# Designing an antibody Fv against a Bacillales 3-hydroxybutyryl-CoA dehydrogenase

The target was 3-hydroxybutyryl-CoA dehydrogenase from Bacillales, possibly just one domain of it. This enzyme family interconverts acetoacetyl-CoA and 3-hydroxybutyryl-CoA. The binder was an antibody Fv, a VH paired with a VL. All structures and binding effects below were computed; nothing was measured.

Target sequence: MDFQNITIAGSGVLGSQIAYQTAFKGFHVYVYDISAEAIEQAKERISGLKARYRKDLGATEQEVDAAYNRISFSDDLGQAVASADLVIEAIPEVVSIKTDFYQKLGKLAPKKNGLCNELIDPTAKPVC

Starting binder, VH and VL: VH: QVQLVQSGGGVVQPGRSLKLSCLASGYSFSYNDMNWVKQRPGRGLEWIGRIESPGGTTHYNQDFKDRFTISRDKSKNTLYLQMNSLRPEDTAVYYCARWQPRALADWGQGTLVTVSS VL: DIQMTQSPSTLSASVGDRVTITCKASENIDSDLSWYQQKPGKAPKLLIYGASNLQTGVPSRFSGSGSGTDFTLTISSLQPDDFATYYCGQTYSMPFTFGQGTKVEVK

Structure prediction before any mutation:
């Protein structure tokens, strides 16, 4: 079974990098965070990644724009995970924040969420 | 519920200007990219351009870049299309649309612009 | 600019028919292809994004397939609500471009 729809929970420096790299590899990506301000900052970080991918990796303008076009953003967790095949956690290591996130996710995740828990980054936690 | 309510259309003479509006609600306007799409009567769809949010960076189909300008007012949740030096071939329905990855997911009802003498 | 070509331009069908519409891109667009339905006097409605992902609220009789340059929209059993014009659109490269449309009409 191939993953096509990946959700990144947490839009900090690491979450934004995971999201852009995942989209660059051709996946459909949703980025979730709790506030519009966090998401605005993530989009600014991702804009910087376009330039770095062009300069440092030799990506074409088409390739970097295509990656950007595959990323959606939402501060609504249900919307962000509705179609997810995999959820990658990049949330701060604060127990109350993580507990709240996992409780909401348990209510909202699709029933095939066994595939949502695979870890792609050593600091990201599998979720499903 | 996402809603895009359009206004500002009408009948204008060639060479004149017109500014279209698209009022957004039901989602965070502050981080959602917005687009304009043209459809001539009985014809297909033609992408005009996109404005990124935040930052306001614009991208245009080159066919429109010299006469059309996309802007927004975040405090009013409103997207704009400024259309200058209008020609008869600009007669069309103009749609605003909210970006979702790989697609235009939510569309306004469309605004008719008629350019004739 | 990436040219999008739909076939057929017009299709006559009856309720219950299996309907297939194709869309061909002039160059590789990976899976960055969407399908839209439009009825007279209405805005387009998104059906399929990323070539094969069904938009929320769209009936499961709609499906999409393909990658690269050749894409297909399928309606497994046509319903009265499905008589409309269908467009494909690509989002791989700006300017975003659309197919010329396929009108599905009553046989």

Residues are numbered sequentially along each chain, not by an antibody scheme.

## The target's site

The site combined a helical face (including the target's Glu40, Lys43, Lys50, Gln62, Ala66, Tyr68, Asn69 and Arg70) with neighboring strands (Asn5, His28 to Tyr30, and Ile71 to Ser74). It was rich in charged and polar groups.

In the starting model, VH Tyr31 lay against Ala36, Ile39, Phe73, Ser74 and Asp75. VH Asp33 and Glu52 formed salt bridges with the target's Lys43 and Lys50. On the other side, VL Asp30 and Asp32 both paired with the target's Arg70.

## The two CDR3 loops

The first design carried p.Thr91Asn in CDR-L3 of VL. The predicted outcome for engagement of the target was an improvement, and this became the new template. Thr91 had made a hydrogen bond to the target's Asn69 through its backbone, and Asn91 made the same one. The listed contacts therefore don't explain the gain.

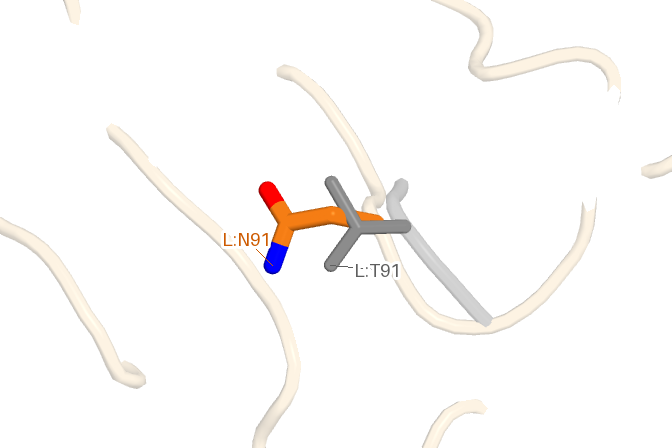
Close-up of VL p.Thr91Asn, with the old side chain in gray and the new one in orange; no target residue (blue) is close enough to be drawn. Throughout, dashed lines are the polar contacts of just the one model drawn; the description keeps to bonds found in a majority of the models.

The next design paired two CDR-H3 substitutions in VH, p.Gln100Gly and p.Arg102Trp. Together they gave a predicted affinity that was improved, and both went into the template. Gln100 had touched Ser72 and bonded to the backbone of Phe73; Gly100 lost nearly all of that. Arg102 had sat against His28 and Arg70, whereas Trp102 spread from Asn5 across His28 to Tyr30 and Arg70 to Ser72, with new side-chain hydrogen bonds to the backbones of Val29 and Arg70. Taking a positive charge away from the target's Arg70 probably helped, but the two substitutions were not separated.

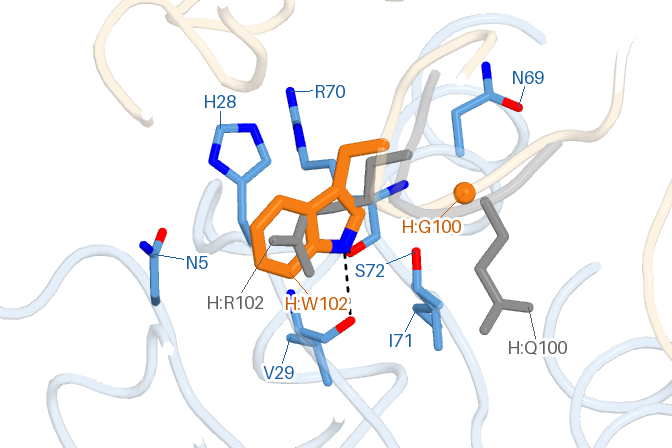
Close-up of VH p.Arg102Trp and p.Gln100Gly near the target's Asn5, His28, Val29, Asn69, Arg70, Ile71 and Ser72.

## The VL loops along the helix and strand

In CDR-L2, VL p.Asn53Ser was predicted to render the binder no more or less sticky toward the target, so the template stayed as it was. Asn53 had hydrogen-bonded to the target's Asn5, and Ser53 did too. Both side chains are polar, which likely explains the even result.

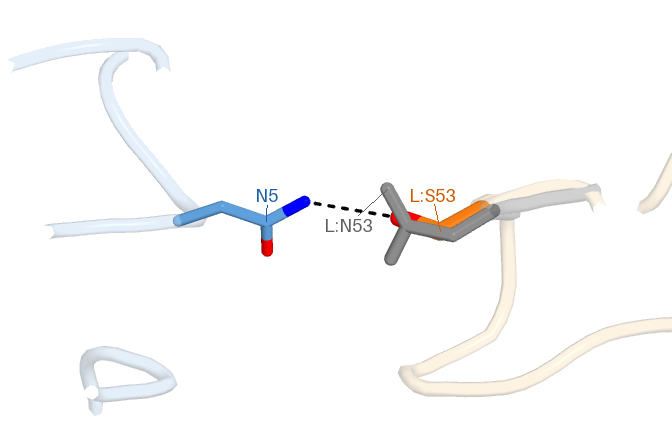
Close-up of VL p.Asn53Ser beside the target's Asn5.

VL p.Phe96Gln, in CDR-L3, seemed in the predictions to leave complex formation with the target unaffected relative to the template, which was kept. Phe96 had rested against the target's Asn69, while Gln96 held no steady contact at all. That suggests the Phe contact contributed little.

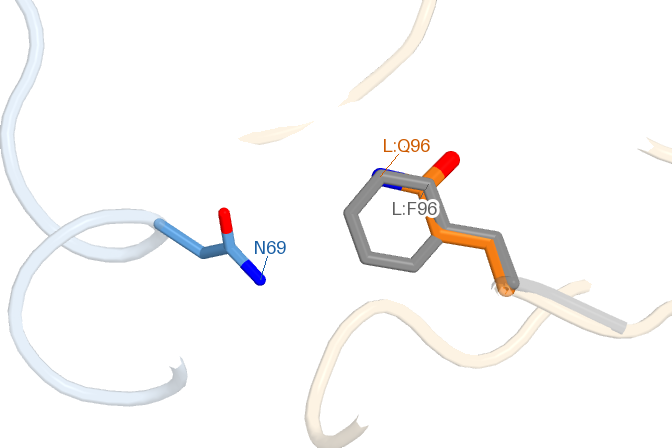
Close-up of VL p.Phe96Gln beside the target's Asn69.

With VL p.Ser93Arg, also in CDR-L3, the complex was predicted to be less stable than the template's, and the substitution was dropped. Ser93 had both touched the target's Gln62 and hydrogen-bonded to it. Arg93 kept the touch but not the bond, a likely reason for the loss. A new salt bridge between VH Lys74 and the target's Glu40 evidently didn't make up for it.

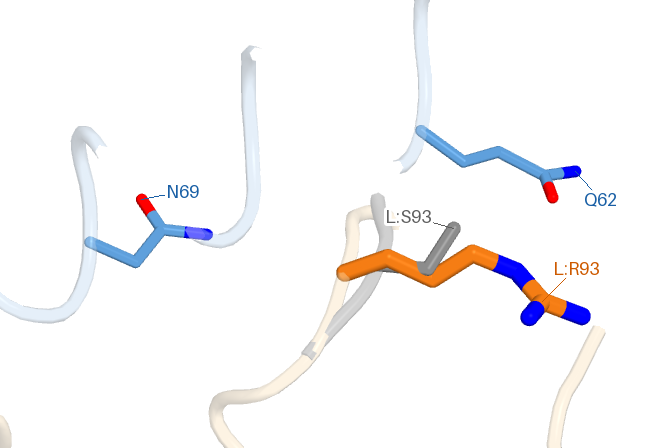
Close-up of VL p.Ser93Arg near the target's Gln62 and Asn69.

One design joined VL p.Asn53Thr in CDR-L2 with VL p.Tyr92Phe in CDR-L3. The predicted outcome of the pair for engagement of the target was no change, and neither was carried forward. Thr53 preserved the hydrogen bond to Asn5, and Phe92 lay against the target's Gln62 and Ala66 just as Tyr92 had. Phe is simply Tyr without the hydroxyl, so the ring could plausibly do the same job.

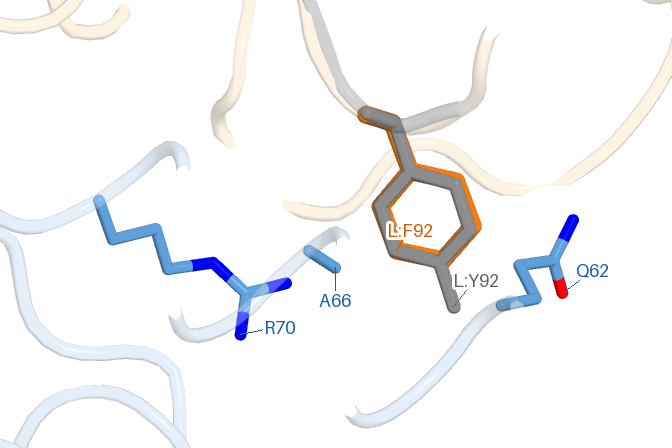
Close-up of VL p.Tyr92Phe near the target's Gln62, Ala66 and Arg70.

VL p.Tyr92Phe came back alongside VL p.Asp32Glu in CDR-L1, and the predicted affinity was compromised. The template was retained. Glu32 still had the salt bridge with Arg70 and the hydrogen bond to His28, and it gained contact with His28. Phe92, however, now only grazed the helix. Glu carries the same charge on a longer side chain, so a poorer fit is possible, but the pair doesn't show which substitution was responsible.

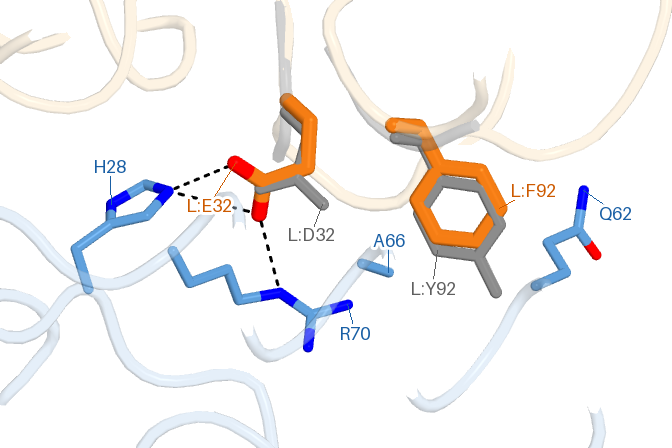
Close-up of VL p.Tyr92Phe and p.Asp32Glu near the target's His28, Gln62, Ala66 and Arg70.

VL p.Asp32Val tested the same CDR-L1 position alone. It was predicted to render the binder less sticky toward the target than the template, which stayed in place. Val32 still touched Arg70 but lost both the salt bridge to it and the hydrogen bond to His28. An uncharged side chain can't pair with Arg70, the likeliest reason for the drop, even though VL Tyr92 gained a backbone hydrogen bond to Asn69.

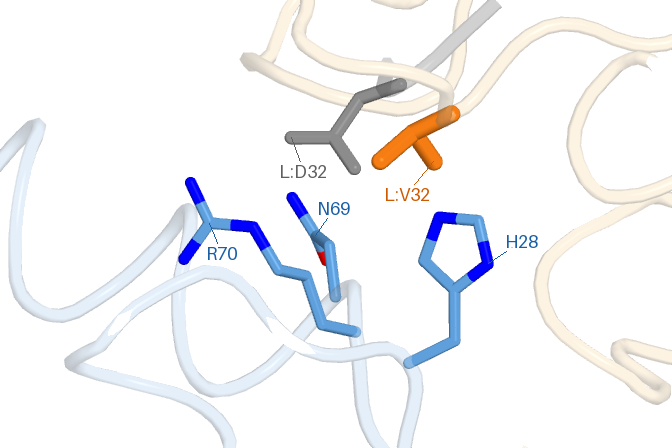
Close-up of VL p.Asp32Val near the target's His28, Asn69 and Arg70.

## The second loops and CDR-L1

The next design combined VH p.Ser53Asn in CDR-H2 with VL p.Gly50Phe in CDR-L2. Relative to the template, the pair seemed in the predictions to leave complex formation with the target unaffected, and it was not adopted. Asn53 of VH kept the backbone hydrogen bond to the target's Lys43. Phe50 of VL settled against His28 and Arg70, where Gly50 had offered almost nothing. Meanwhile, VL Asp32 and VL Asn53 lost their hydrogen bonds to His28 and Asn5, and VH Trp102 lost its contact with Asn5. Gains and losses may have canceled out.

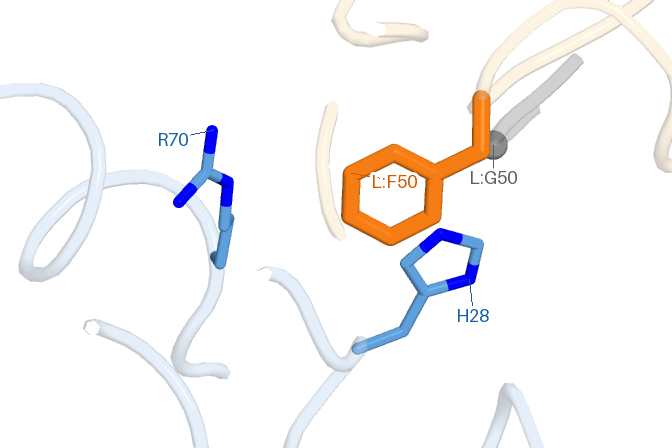
Close-up of VL p.Gly50Phe near the target's His28 and Arg70.

With VL p.Asp30Tyr in CDR-L1, the complex was predicted to be more stable, and the substitution joined the template. This is a surprising one: Asp30 had formed a salt bridge with the target's Arg70, and Tyr30 made only slight contact there. VL Tyr92 did come to rest against Arg70, and VL Asp32 still paired with it. Even so, the contacts don't clearly account for the gain.

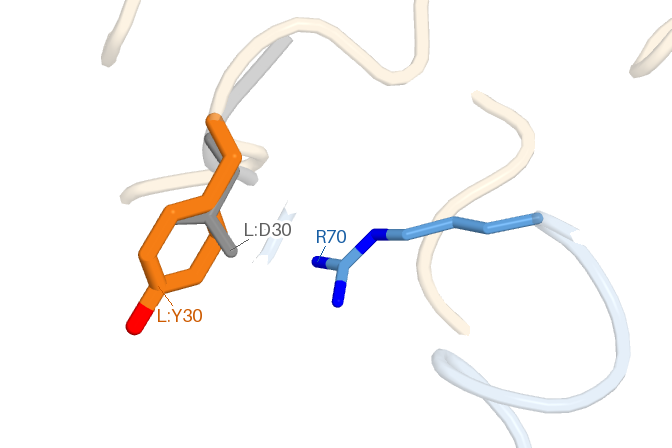
Close-up of VL p.Asp30Tyr beside the target's Arg70.

## The VH loops

VH p.Pro54Ser in CDR-H2 was combined with VH p.Trp99Phe in CDR-H3. The predicted outcome for engagement of the target was a large loss, and the template was kept. Locally, little looked wrong: Ser54 swapped its contact with Glu40 for a hydrogen bond and still touched Lys43, and Phe99 stayed against Asn69. Farther off, VH Ser30 lost its hydrogen bond to Glu40, and VH Tyr31 lost contact with Phe73 and Ser74. Those losses may explain part of the drop, despite new hydrogen bonds from VH Ser53 to Lys43 and VL Glu27 to Gln62. Neither substitution can be blamed on its own.

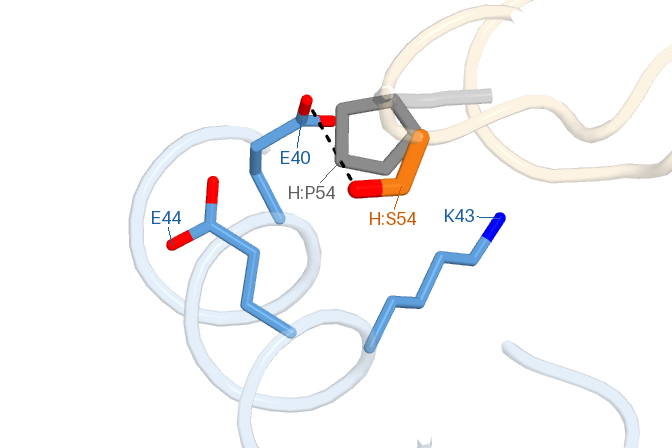
Close-up of VH p.Pro54Ser near the target's Glu40, Lys43 and Glu44.

VH p.Pro101Thr, in CDR-H3, gave a predicted affinity that was conserved, and the template didn't change. Pro101 had touched the target's Tyr30. Thr101 did the same and added a backbone hydrogen bond to Ser72, with no visible benefit.

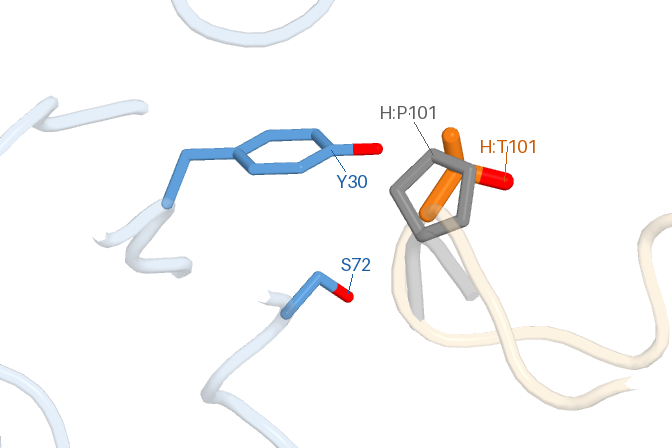
Close-up of VH p.Pro101Thr near the target's Tyr30 and Ser72.

## CDR-L2 and the CDR3 loops again

VL p.Asn53Thr, this time by itself, was predicted to render the binder no more or less sticky toward the target; the template stood. Thr53 kept the hydrogen bond to Asn5. VL Tyr49 gained one to Ser83, while VL Tyr92 lost its contact with Arg70. Another small polar side chain evidently sufficed here.

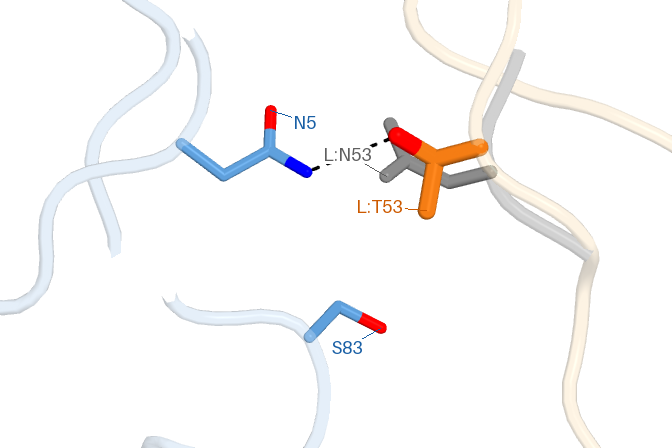
Close-up of VL p.Asn53Thr near the target's Asn5 and Ser83.

VL p.Ser93Asn, in CDR-L3, seemed in the predictions to leave complex formation with the target unaffected, and it was not carried forward. Asn93 kept Ser93's contact and hydrogen bond with Gln62 and added a side-chain bond to that residue's backbone. VL Tyr92 also gained a backbone bond to Asn69. Retaining the original bond to Gln62 probably mattered more than the extras.

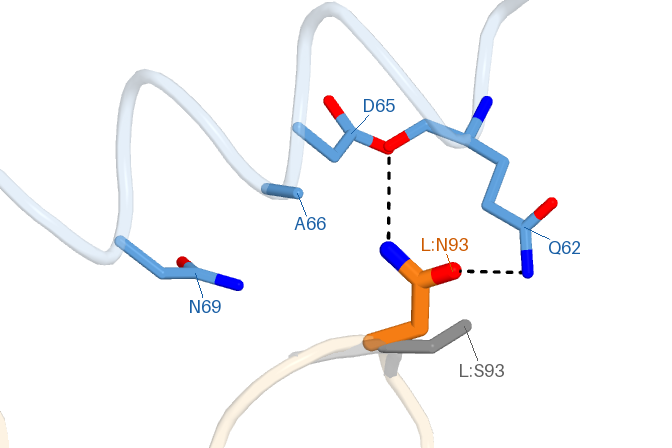
Close-up of VL p.Ser93Asn near the target's Gln62, Asp65, Ala66 and Asn69.

With VH p.Trp102Ser in CDR-H3, the complex was predicted to be as stable as before, and the template was left alone. Trp102 had covered seven target residues; Ser102 touched only His28, though it also hydrogen-bonded to it. Ser102 kept the bonds to the backbone of Arg70 and to Ser72, and VH Trp99 gained one to the backbone of Asn69. Those bonds may have offset the lost surface.

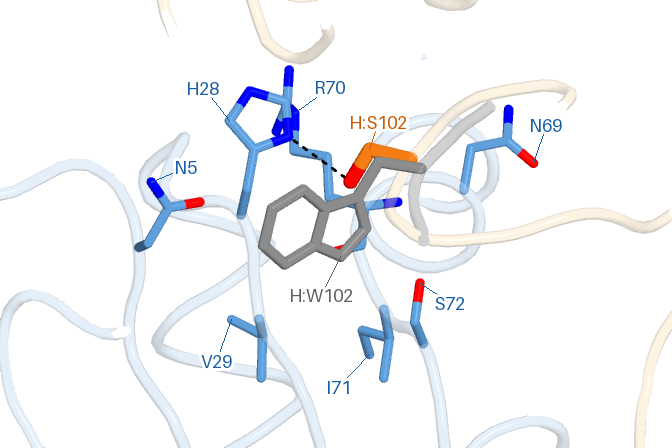
Close-up of VH p.Trp102Ser near the target's Asn5, His28, Val29, Asn69, Arg70, Ile71 and Ser72.

The best design overall was thus the template carrying VL p.Thr91Asn, VH p.Gln100Gly, VH p.Arg102Trp and VL p.Asp30Tyr. It was predicted to bind far better than the start.

Final binder, VH and VL: VH: QVQLVQSGGGVVQPGRSLKLSCLASGYSFSYNDMNWVKQRPGRGLEWIGRIESPGGTTHYNQDFKDRFTISRDKSKNTLYLQMNSLRPEDTAVYYCARWGPWALADWGQGTLVTVSS VL: DIQMTQSPSTLSASVGDRVTITCKASENIYSDLSWYQQKPGKAPKLLIYGASNLQTGVPSRFSGSGSGTDFTLTISSLQPDDFATYYCGQNYSMPFTFGQGTKVEVK

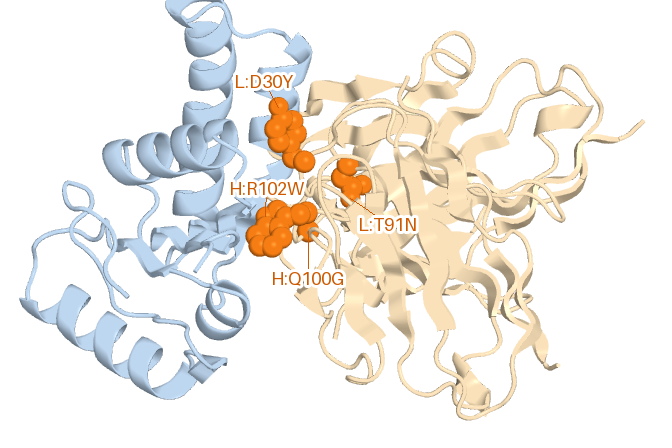
The whole final complex, with the target in pale blue, the binder in pale orange and the side chains that differ from the start as orange spheres.

## What this target wants from a binder

The predictions favored an acidic side chain facing Arg70 from VL position 32. Asp served best: Val was worse alone, and Glu was worse in company with p.Tyr92Phe. At VL position 30, by contrast, Tyr was favored over Asp.

Near Gln62, VL position 93 favored a small polar residue, Ser or Asn, and Arg was best avoided. VL position 53 accepted Asn, Ser or Thr, all able to bond to Asn5. VL position 91 favored Asn over Thr, for reasons the contacts didn't show, and position 96 tolerated Phe or Gln.

In CDR-H3, Trp and Ser at VH position 102 were predicted to be equivalent, so the broad Trp contact was not shown to be essential. Arg there, beside the target's Arg70, belonged to the weaker starting pair with Gln100. Changing VH Pro54 and Trp99 together was the move to avoid.

VH Tyr31, Asp33 and Glu52 were never varied. Their contacts with the helix and its lysines made them sensible positions to keep, though their individual worth remained untested.